Sequence variants of a minibinder against a Paramecium protein

The target was a phospholipase/carboxylesterase/thioesterase domain-containing protein from Paramecium.

Target sequence: MLSLKEVIPALTKDFTQGITRVDKHIYIQPKKEHKYTFIWMHGLEDVPDSFLAGFNNPELNPFDHQTTKVILLCAPVRPLTKNKGEMMTSWYDIMIPNWKQFWGIKSDKELWGVDQAIESRNFIWSLIDQEPIPKKNIFIGGFSQGCCMSLLAGLGYKESLGGILGNSGYLFPFTEIKNKTPIQILHGEEDEVIPYEFAEKSIQPLLKLENNLQFIKLKGIEHAMMLDNFKLMKEFVAKHLS

Starting binder sequence: LTPSEQRLLRLEKTYNQYKGGYEKVAATNPTGKKDKKQVAELLEYYALQMAETQKFIDETKEQIKAAQ

All structures and outcomes below were computational predictions, and none was confirmed by experiment.

Trial 1. Aspartate was put in place of Leu42, which lay in the binder's second helix against target Leu60 and Leu227. Following this edit, the complex was predicted to be about equally stable, so the starting design remained the parent sequence, the best so far and the basis for further edits. The binder shifted, and Asp42 kept only the Leu227 contact. A new salt bridge from binder Arg7 to target Glu86 may have offset the loss.

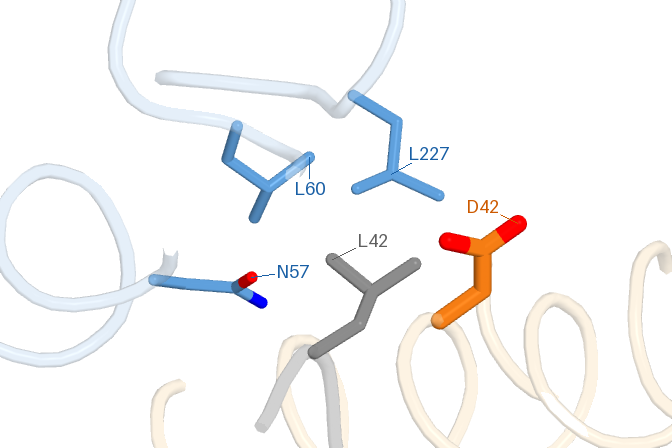
Aspartate (orange) in place of binder Leu42 (gray), with target Asn57, Leu60 and Leu227 (blue). Only one of the repeated predictions is pictured each time, with dashes for its possible hydrogen bonds; the discussion ignores those that don't recur across predictions.

Trial 2. Valine was put in place of Arg10, a first-helix residue that rested on target loop residues Glu192 and Val193. The prediction marked this variant as probably a far worse binder. No reliable bound arrangement emerged. A short, branched side chain presumably could not span the distance to the loop.

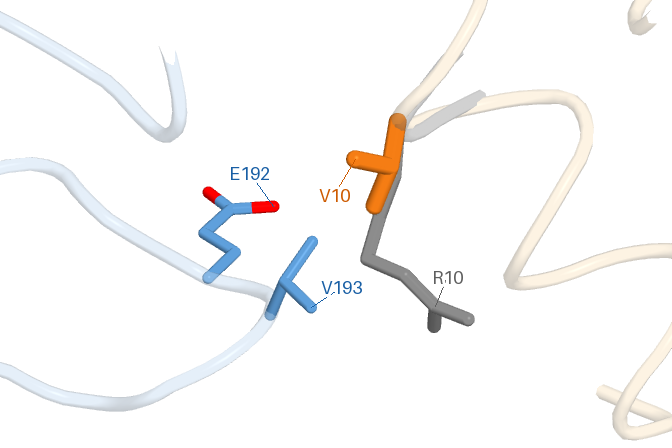
Valine in place of Arg10, overlaid on the parent pose, with target Glu192 and Val193.

Trial 3. Methionine was put in place of Leu48, which touched target Leu11 from the second helix. If this edit were made, the prediction indicated, binding would probably be little changed, and it was not kept. Met48 only grazed target Asp49, Ser50 and Ala53, while binder Tyr45 gained contact with Ala53. The Leu11 contact therefore seemed replaceable.

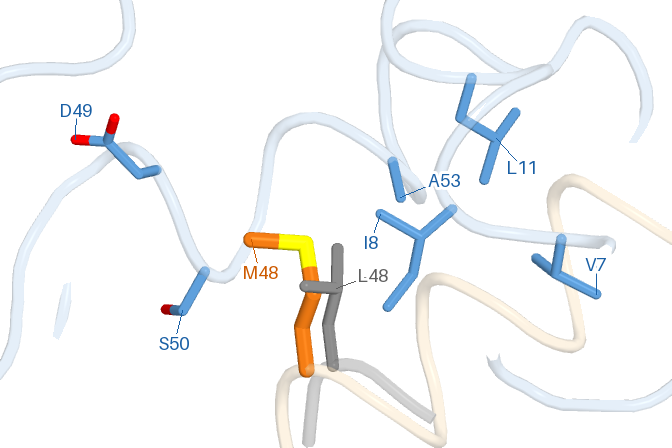
Methionine in place of Leu48, with target Leu11, Asp49, Ser50 and Ala53.

Trial 4. The second helix received methionine in place of Ala47 and tryptophan in place of Gln54, neither of which had consistently touched the target. Following these edits, the modelled complex was less stable. Met47 reached target Val7, Trp54 found no lasting partner, and further contacts formed elsewhere. These gains did not explain the decline, which could not be assigned to either edit.

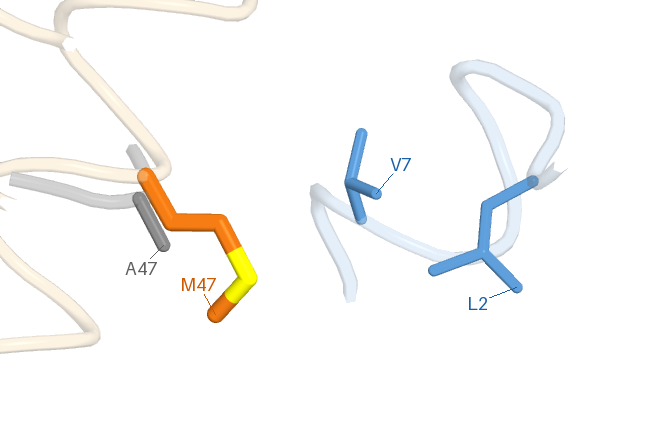
Methionine in place of Ala47, with target Leu2 and Val7.

Trial 5. Phenylalanine in place of Tyr15 was combined with isoleucine in place of Tyr45. Tyr15, in the first helix, had no persistent target contact, whereas Tyr45, in the second, lay against target Phe230 and hydrogen-bonded to the Met225 backbone. The computed verdict was a probably much poorer binder. The variant could not be placed with confidence. Loss of the Tyr45 contacts was the likelier cause, although the edits were not separated.

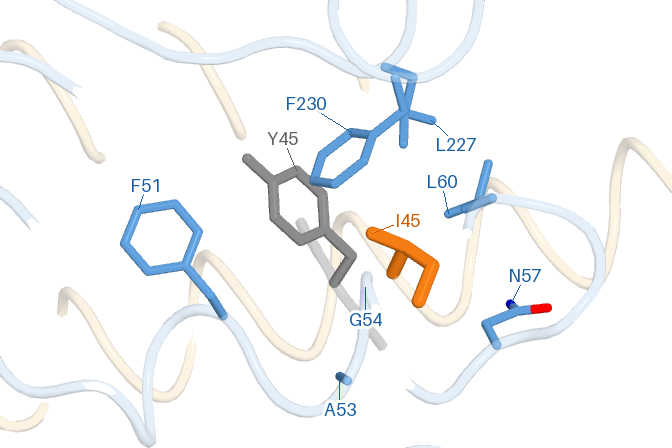
Isoleucine in place of Tyr45, with target Ala53, Gly54, Leu60, Leu227 and Phe230.

Trial 6. Leucine was put in place of Tyr18, and glutamine in place of Glu41. From the first helix, Tyr18 had touched target Ala224 and Met226 and hydrogen-bonded to the Met225 backbone; from the second, Glu41 had touched target Asn57. Were both edits made, binding would be expected to suffer severely. No dependable pose was obtained. Leucine lacks both the ring and the hydroxyl of tyrosine, a plausible explanation, but a contribution from Gln41 could not be excluded.

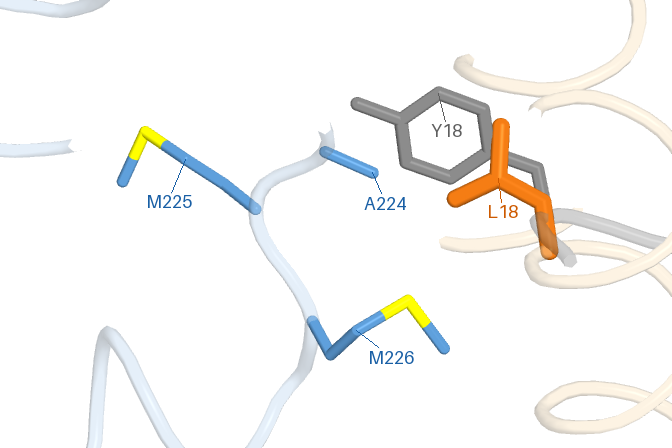
Leucine in place of Tyr18, with target Ala224, Met225 and Met226.

Trial 7. Valine was put in place of Gln49, a second-helix residue hydrogen-bonded to the backbone of target Ser50. After this edit, the complex was predicted to be far less stable. The binder's position became uncertain. Valine has no side-chain group for such a bond and is less favorable in helices, and either property may have mattered.

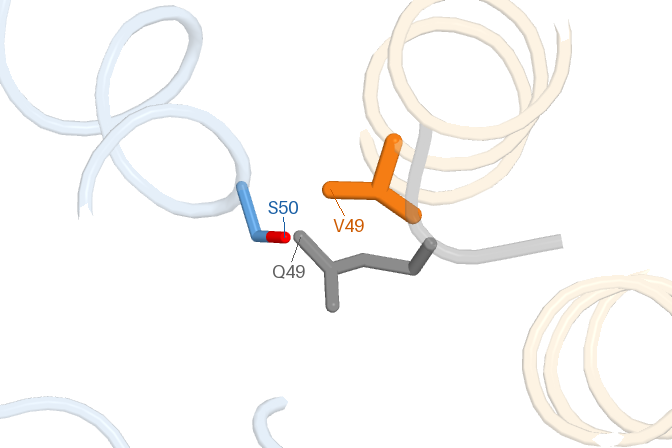
Valine in place of Gln49, with target Ser50.

Trial 8. Leucine was put in place of Arg10, the binder's contact with target Glu192 and Val193. This variant was classed by prediction as probably a much weaker binder. It had no well-defined pose. Since leucine suits helices yet fared as valine had, the position appeared to need arginine's length, or its positive charge near the acidic Glu192.

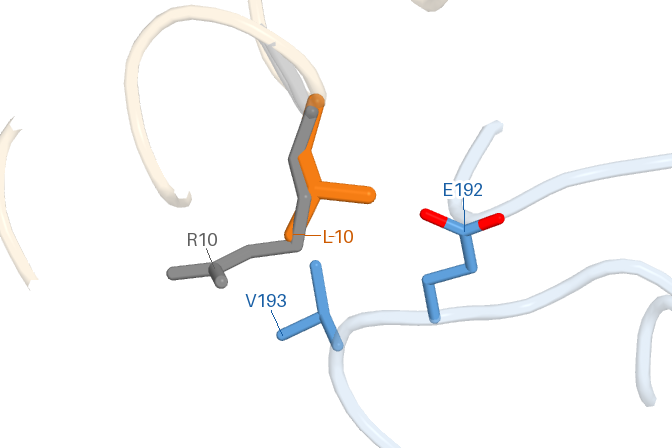
Leucine in place of Arg10, overlaid on the parent pose, with target Glu192 and Val193.

Trial 9. Asparagine was put in place of Gln17, which extended from the first helix to a target loop, hydrogen-bonding to the backbone of Gly220 and Glu222 and touching Ile221, Glu222 and Met226. If this edit were made, binding as modelled would probably be badly compromised. The contacts could not be reliably resolved. Asparagine retains the amide but is one methylene shorter, suggesting that reach was important.

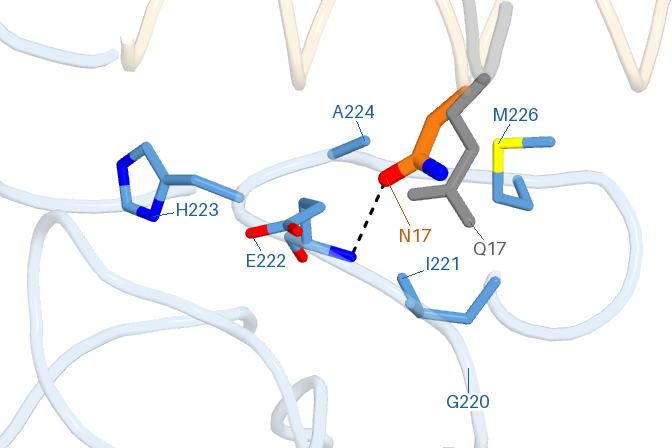
Asparagine in place of Gln17, with target Gly220, Ile221, Glu222 and Met226.

Trial 10. Tryptophan was put in place of Tyr46, a second-helix residue that leaned on target Met226 and hydrogen-bonded to the Leu227 backbone. Following this edit, the computed stability of the complex fell sharply. No credible placement was found. The larger indole probably could not reproduce the fit and bonding geometry of the phenol.

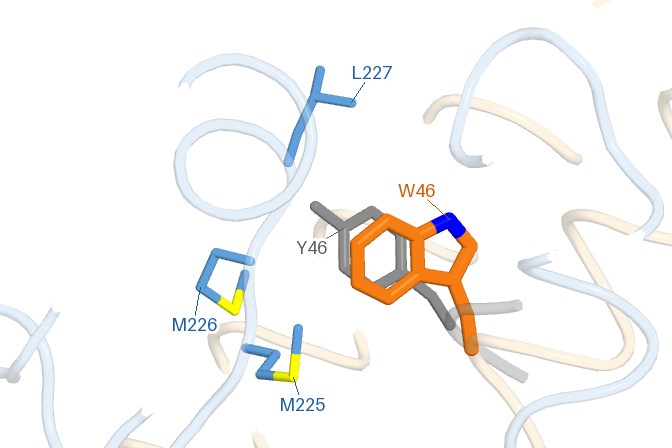
Tryptophan in place of Tyr46, with target Met225, Met226 and Leu227.

Trial 11. Phenylalanine was put in place of Tyr45, which had engaged target Phe230 and the Met225 backbone. The prediction labelled the result as probably a far worse binder. Its bound position was left undetermined. Because only a hydroxyl had been removed, the backbone hydrogen bond appeared central to this residue's role.

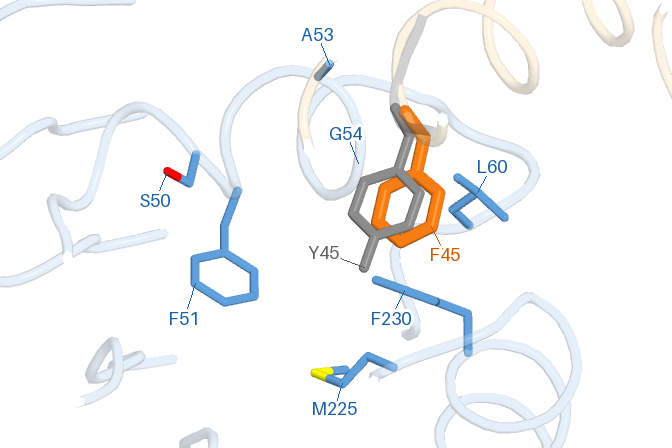
Phenylalanine in place of Tyr45, with target Ala53, Leu60, Met225 and Phe230.

Trial 12. Tyrosine was put in place of Glu52, whose negative charge on the second helix lay close to that of target Asp46. Were this edit made, predicted binding would probably be about the same, and the parent sequence was retained. Tyr52 settled against target Val47 and Ser50, and binder Gln63 gained a hydrogen bond to target Glu86. Removing the like charge and adding contacts was apparently not sufficient with this bulky ring.

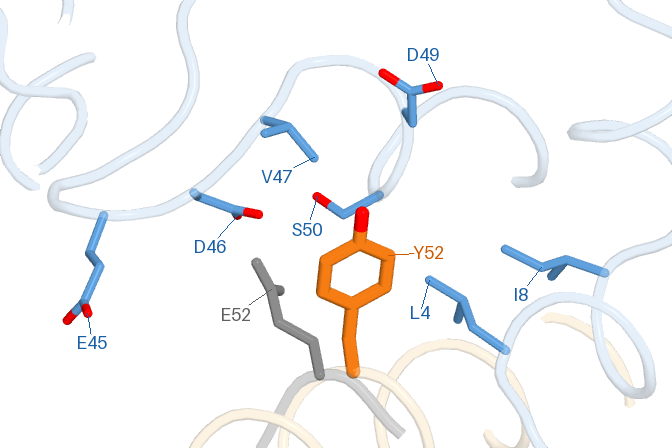
Tyrosine in place of Glu52, with target Asp46, Val47 and Ser50.

Trial 13. Arginine in place of Lys13 accompanied tryptophan in place of Tyr45. Lys13, in the first helix, had formed a salt bridge with target Glu192, and Tyr45 had contacted target Met225 and Phe230. Following these edits, the modelled complex was much less stable. No trustworthy pose resulted. Arginine preserves the charge, and Tyr45 had already proved sensitive, so tryptophan was the more probable cause, though it was not tested alone.

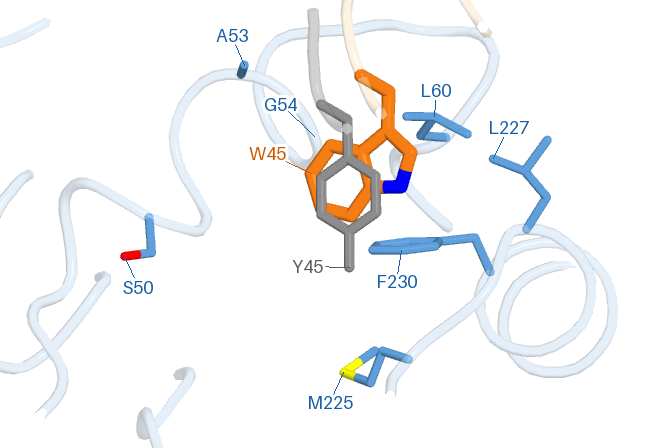
Tryptophan in place of Tyr45, with target Leu60, Met225, Leu227 and Phe230.

Trial 14. Lysine was put in place of Ser4, and asparagine in place of Leu42. Ser4, early in the first helix, had no regular target partner, while Leu42 had touched target Leu60 and Leu227. The variant was predicted to be a probably better binder and became the parent sequence. Lys4 formed a salt bridge with Glu86 on a target strand, and Asn42 stayed against Leu227. Binder Tyr45 and Tyr46 also gained contact with Leu227. The charge pair, closer seating of the tyrosines, or both may have helped; neither edit was isolated.

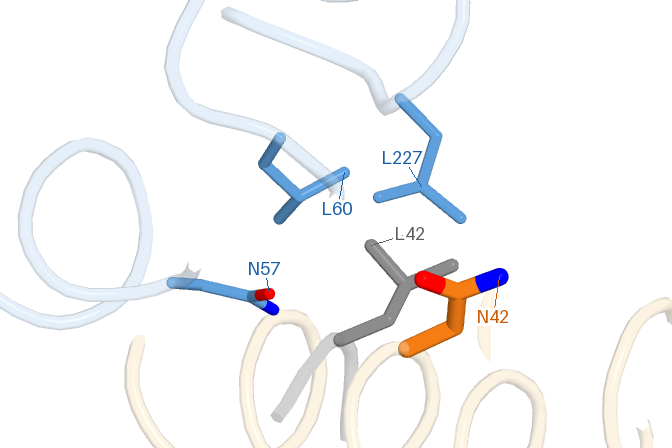
Asparagine in place of Leu42, with target Asn57, Leu60 and Leu227.

Trial 15. Glutamine was put in place of Glu52, which still lay near the like-charged target Asp46. If this edit were made, the prediction indicated, binding would probably be improved, and it was carried into the parent sequence. Gln52 only brushed target Asp46 and Ser50, and binder Tyr45 lost contact with target Leu60. Relief of repulsion with little change in shape was a plausible reason. Tyrosine had removed the same charge without benefit, though it was bulkier and was tried in an earlier parent sequence.

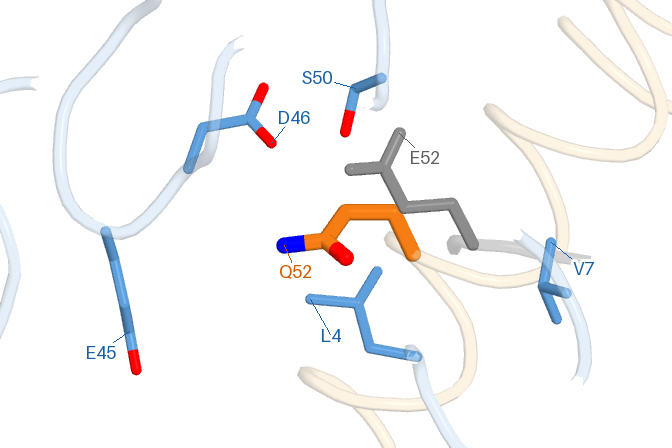
Glutamine in place of Glu52, with target Glu45, Asp46 and Ser50.

Trial 16. Methionine was put in place of Gln17, the binder's hydrogen-bonding partner for the target backbone at Glu222. Following this edit, the complex was computed to be far less stable. The binder could not be confidently positioned. Methionine has comparable length but no amide, which, taken with the asparagine result, suggested that both features were needed.

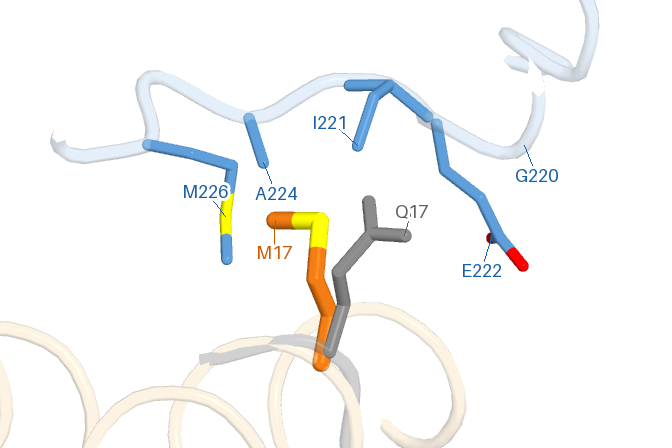
Methionine in place of Gln17, overlaid on the parent pose, with target Gly220, Ile221, Glu222 and Met226.

Trial 17. Valine was put in place of Glu41, which had rested against target loop residue Asn57. The prediction marked this variant as probably a better binder, and it became the parent sequence. The pose shifted, bringing Val41 against target Glu59 and Leu60. Binder Pro3 reached target Asn83 and Lys4 added a salt bridge to target Glu45, while binder Gln38 left Glu59. A small nonpolar side chain likely suited Leu60 and avoided placing negative charge near Glu59, although the distant gains may also have contributed.

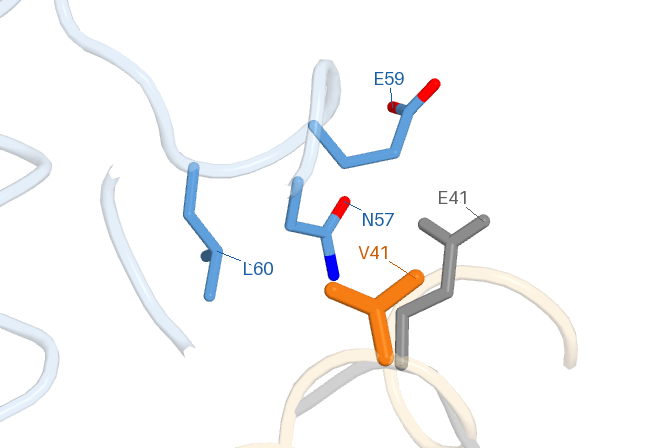
Valine in place of Glu41, with the previous binder overlaid on the new pose beside target Asn57, Glu59 and Leu60.

Trial 18. Methionine was again put in place of Leu48, which now touched target Leu11 and Ala53. Were this edit made, binding would be expected to stay about the same, and leucine was kept. Met48 contacted the same residues, suggesting that either hydrophobic side chain could serve.

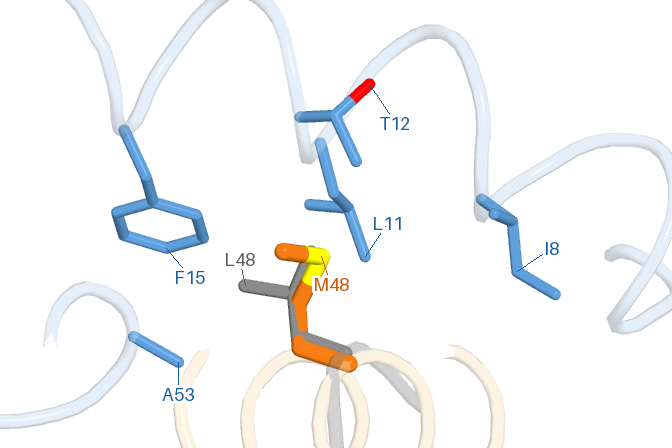
Methionine in place of Leu48, with target Ile8, Leu11 and Ala53.

The best design was that of trial 17, with lysine in place of Ser4, valine in place of Glu41, asparagine in place of Leu42 and glutamine in place of Glu52. It was predicted to bind far better than the starting design, and its interface was modelled with confidence.

Final binder sequence: LTPKEQRLLRLEKTYNQYKGGYEKVAATNPTGKKDKKQVAVNLEYYALQMAQTQKFIDETKEQIKAAQ

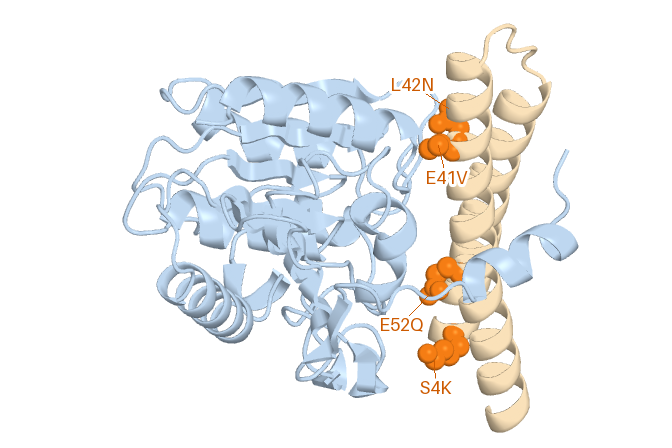
The final complex, with the target pale blue, the binder pale orange and side chains that differ from the start as orange spheres.

Overall, the predictions favored a binder that combined close packing with hydrogen bonds to the target backbone from Glu222 to Leu227. This called for glutamine at binder position 17 and tyrosines at 45 and 46, and probably at 18, which was changed only alongside another residue. Arg10, beside target Glu192 and Val193, was strongly preferred to valine or leucine. Gln49 was likewise preferred to valine, although its initial hydrogen bond was not among the final contacts. Even conservative edits at 17, 45 and 46 were heavily disfavored, whether they shortened the side chain, removed a hydrogen-bonding group or enlarged the ring.

Around this core, the predictions favored removing negative charge near the target's acidic loops, with valine at binder position 41 near Glu59 and Leu60, and glutamine at 52 near Asp46. They also favored, as a pair, lysine at 4 facing target Glu45 and Glu86 and asparagine at 42 against Leu227. Position 48 accepted leucine or methionine. Added bulk brought no predicted benefit at 52, and was disfavored when introduced at 47 and 54 together.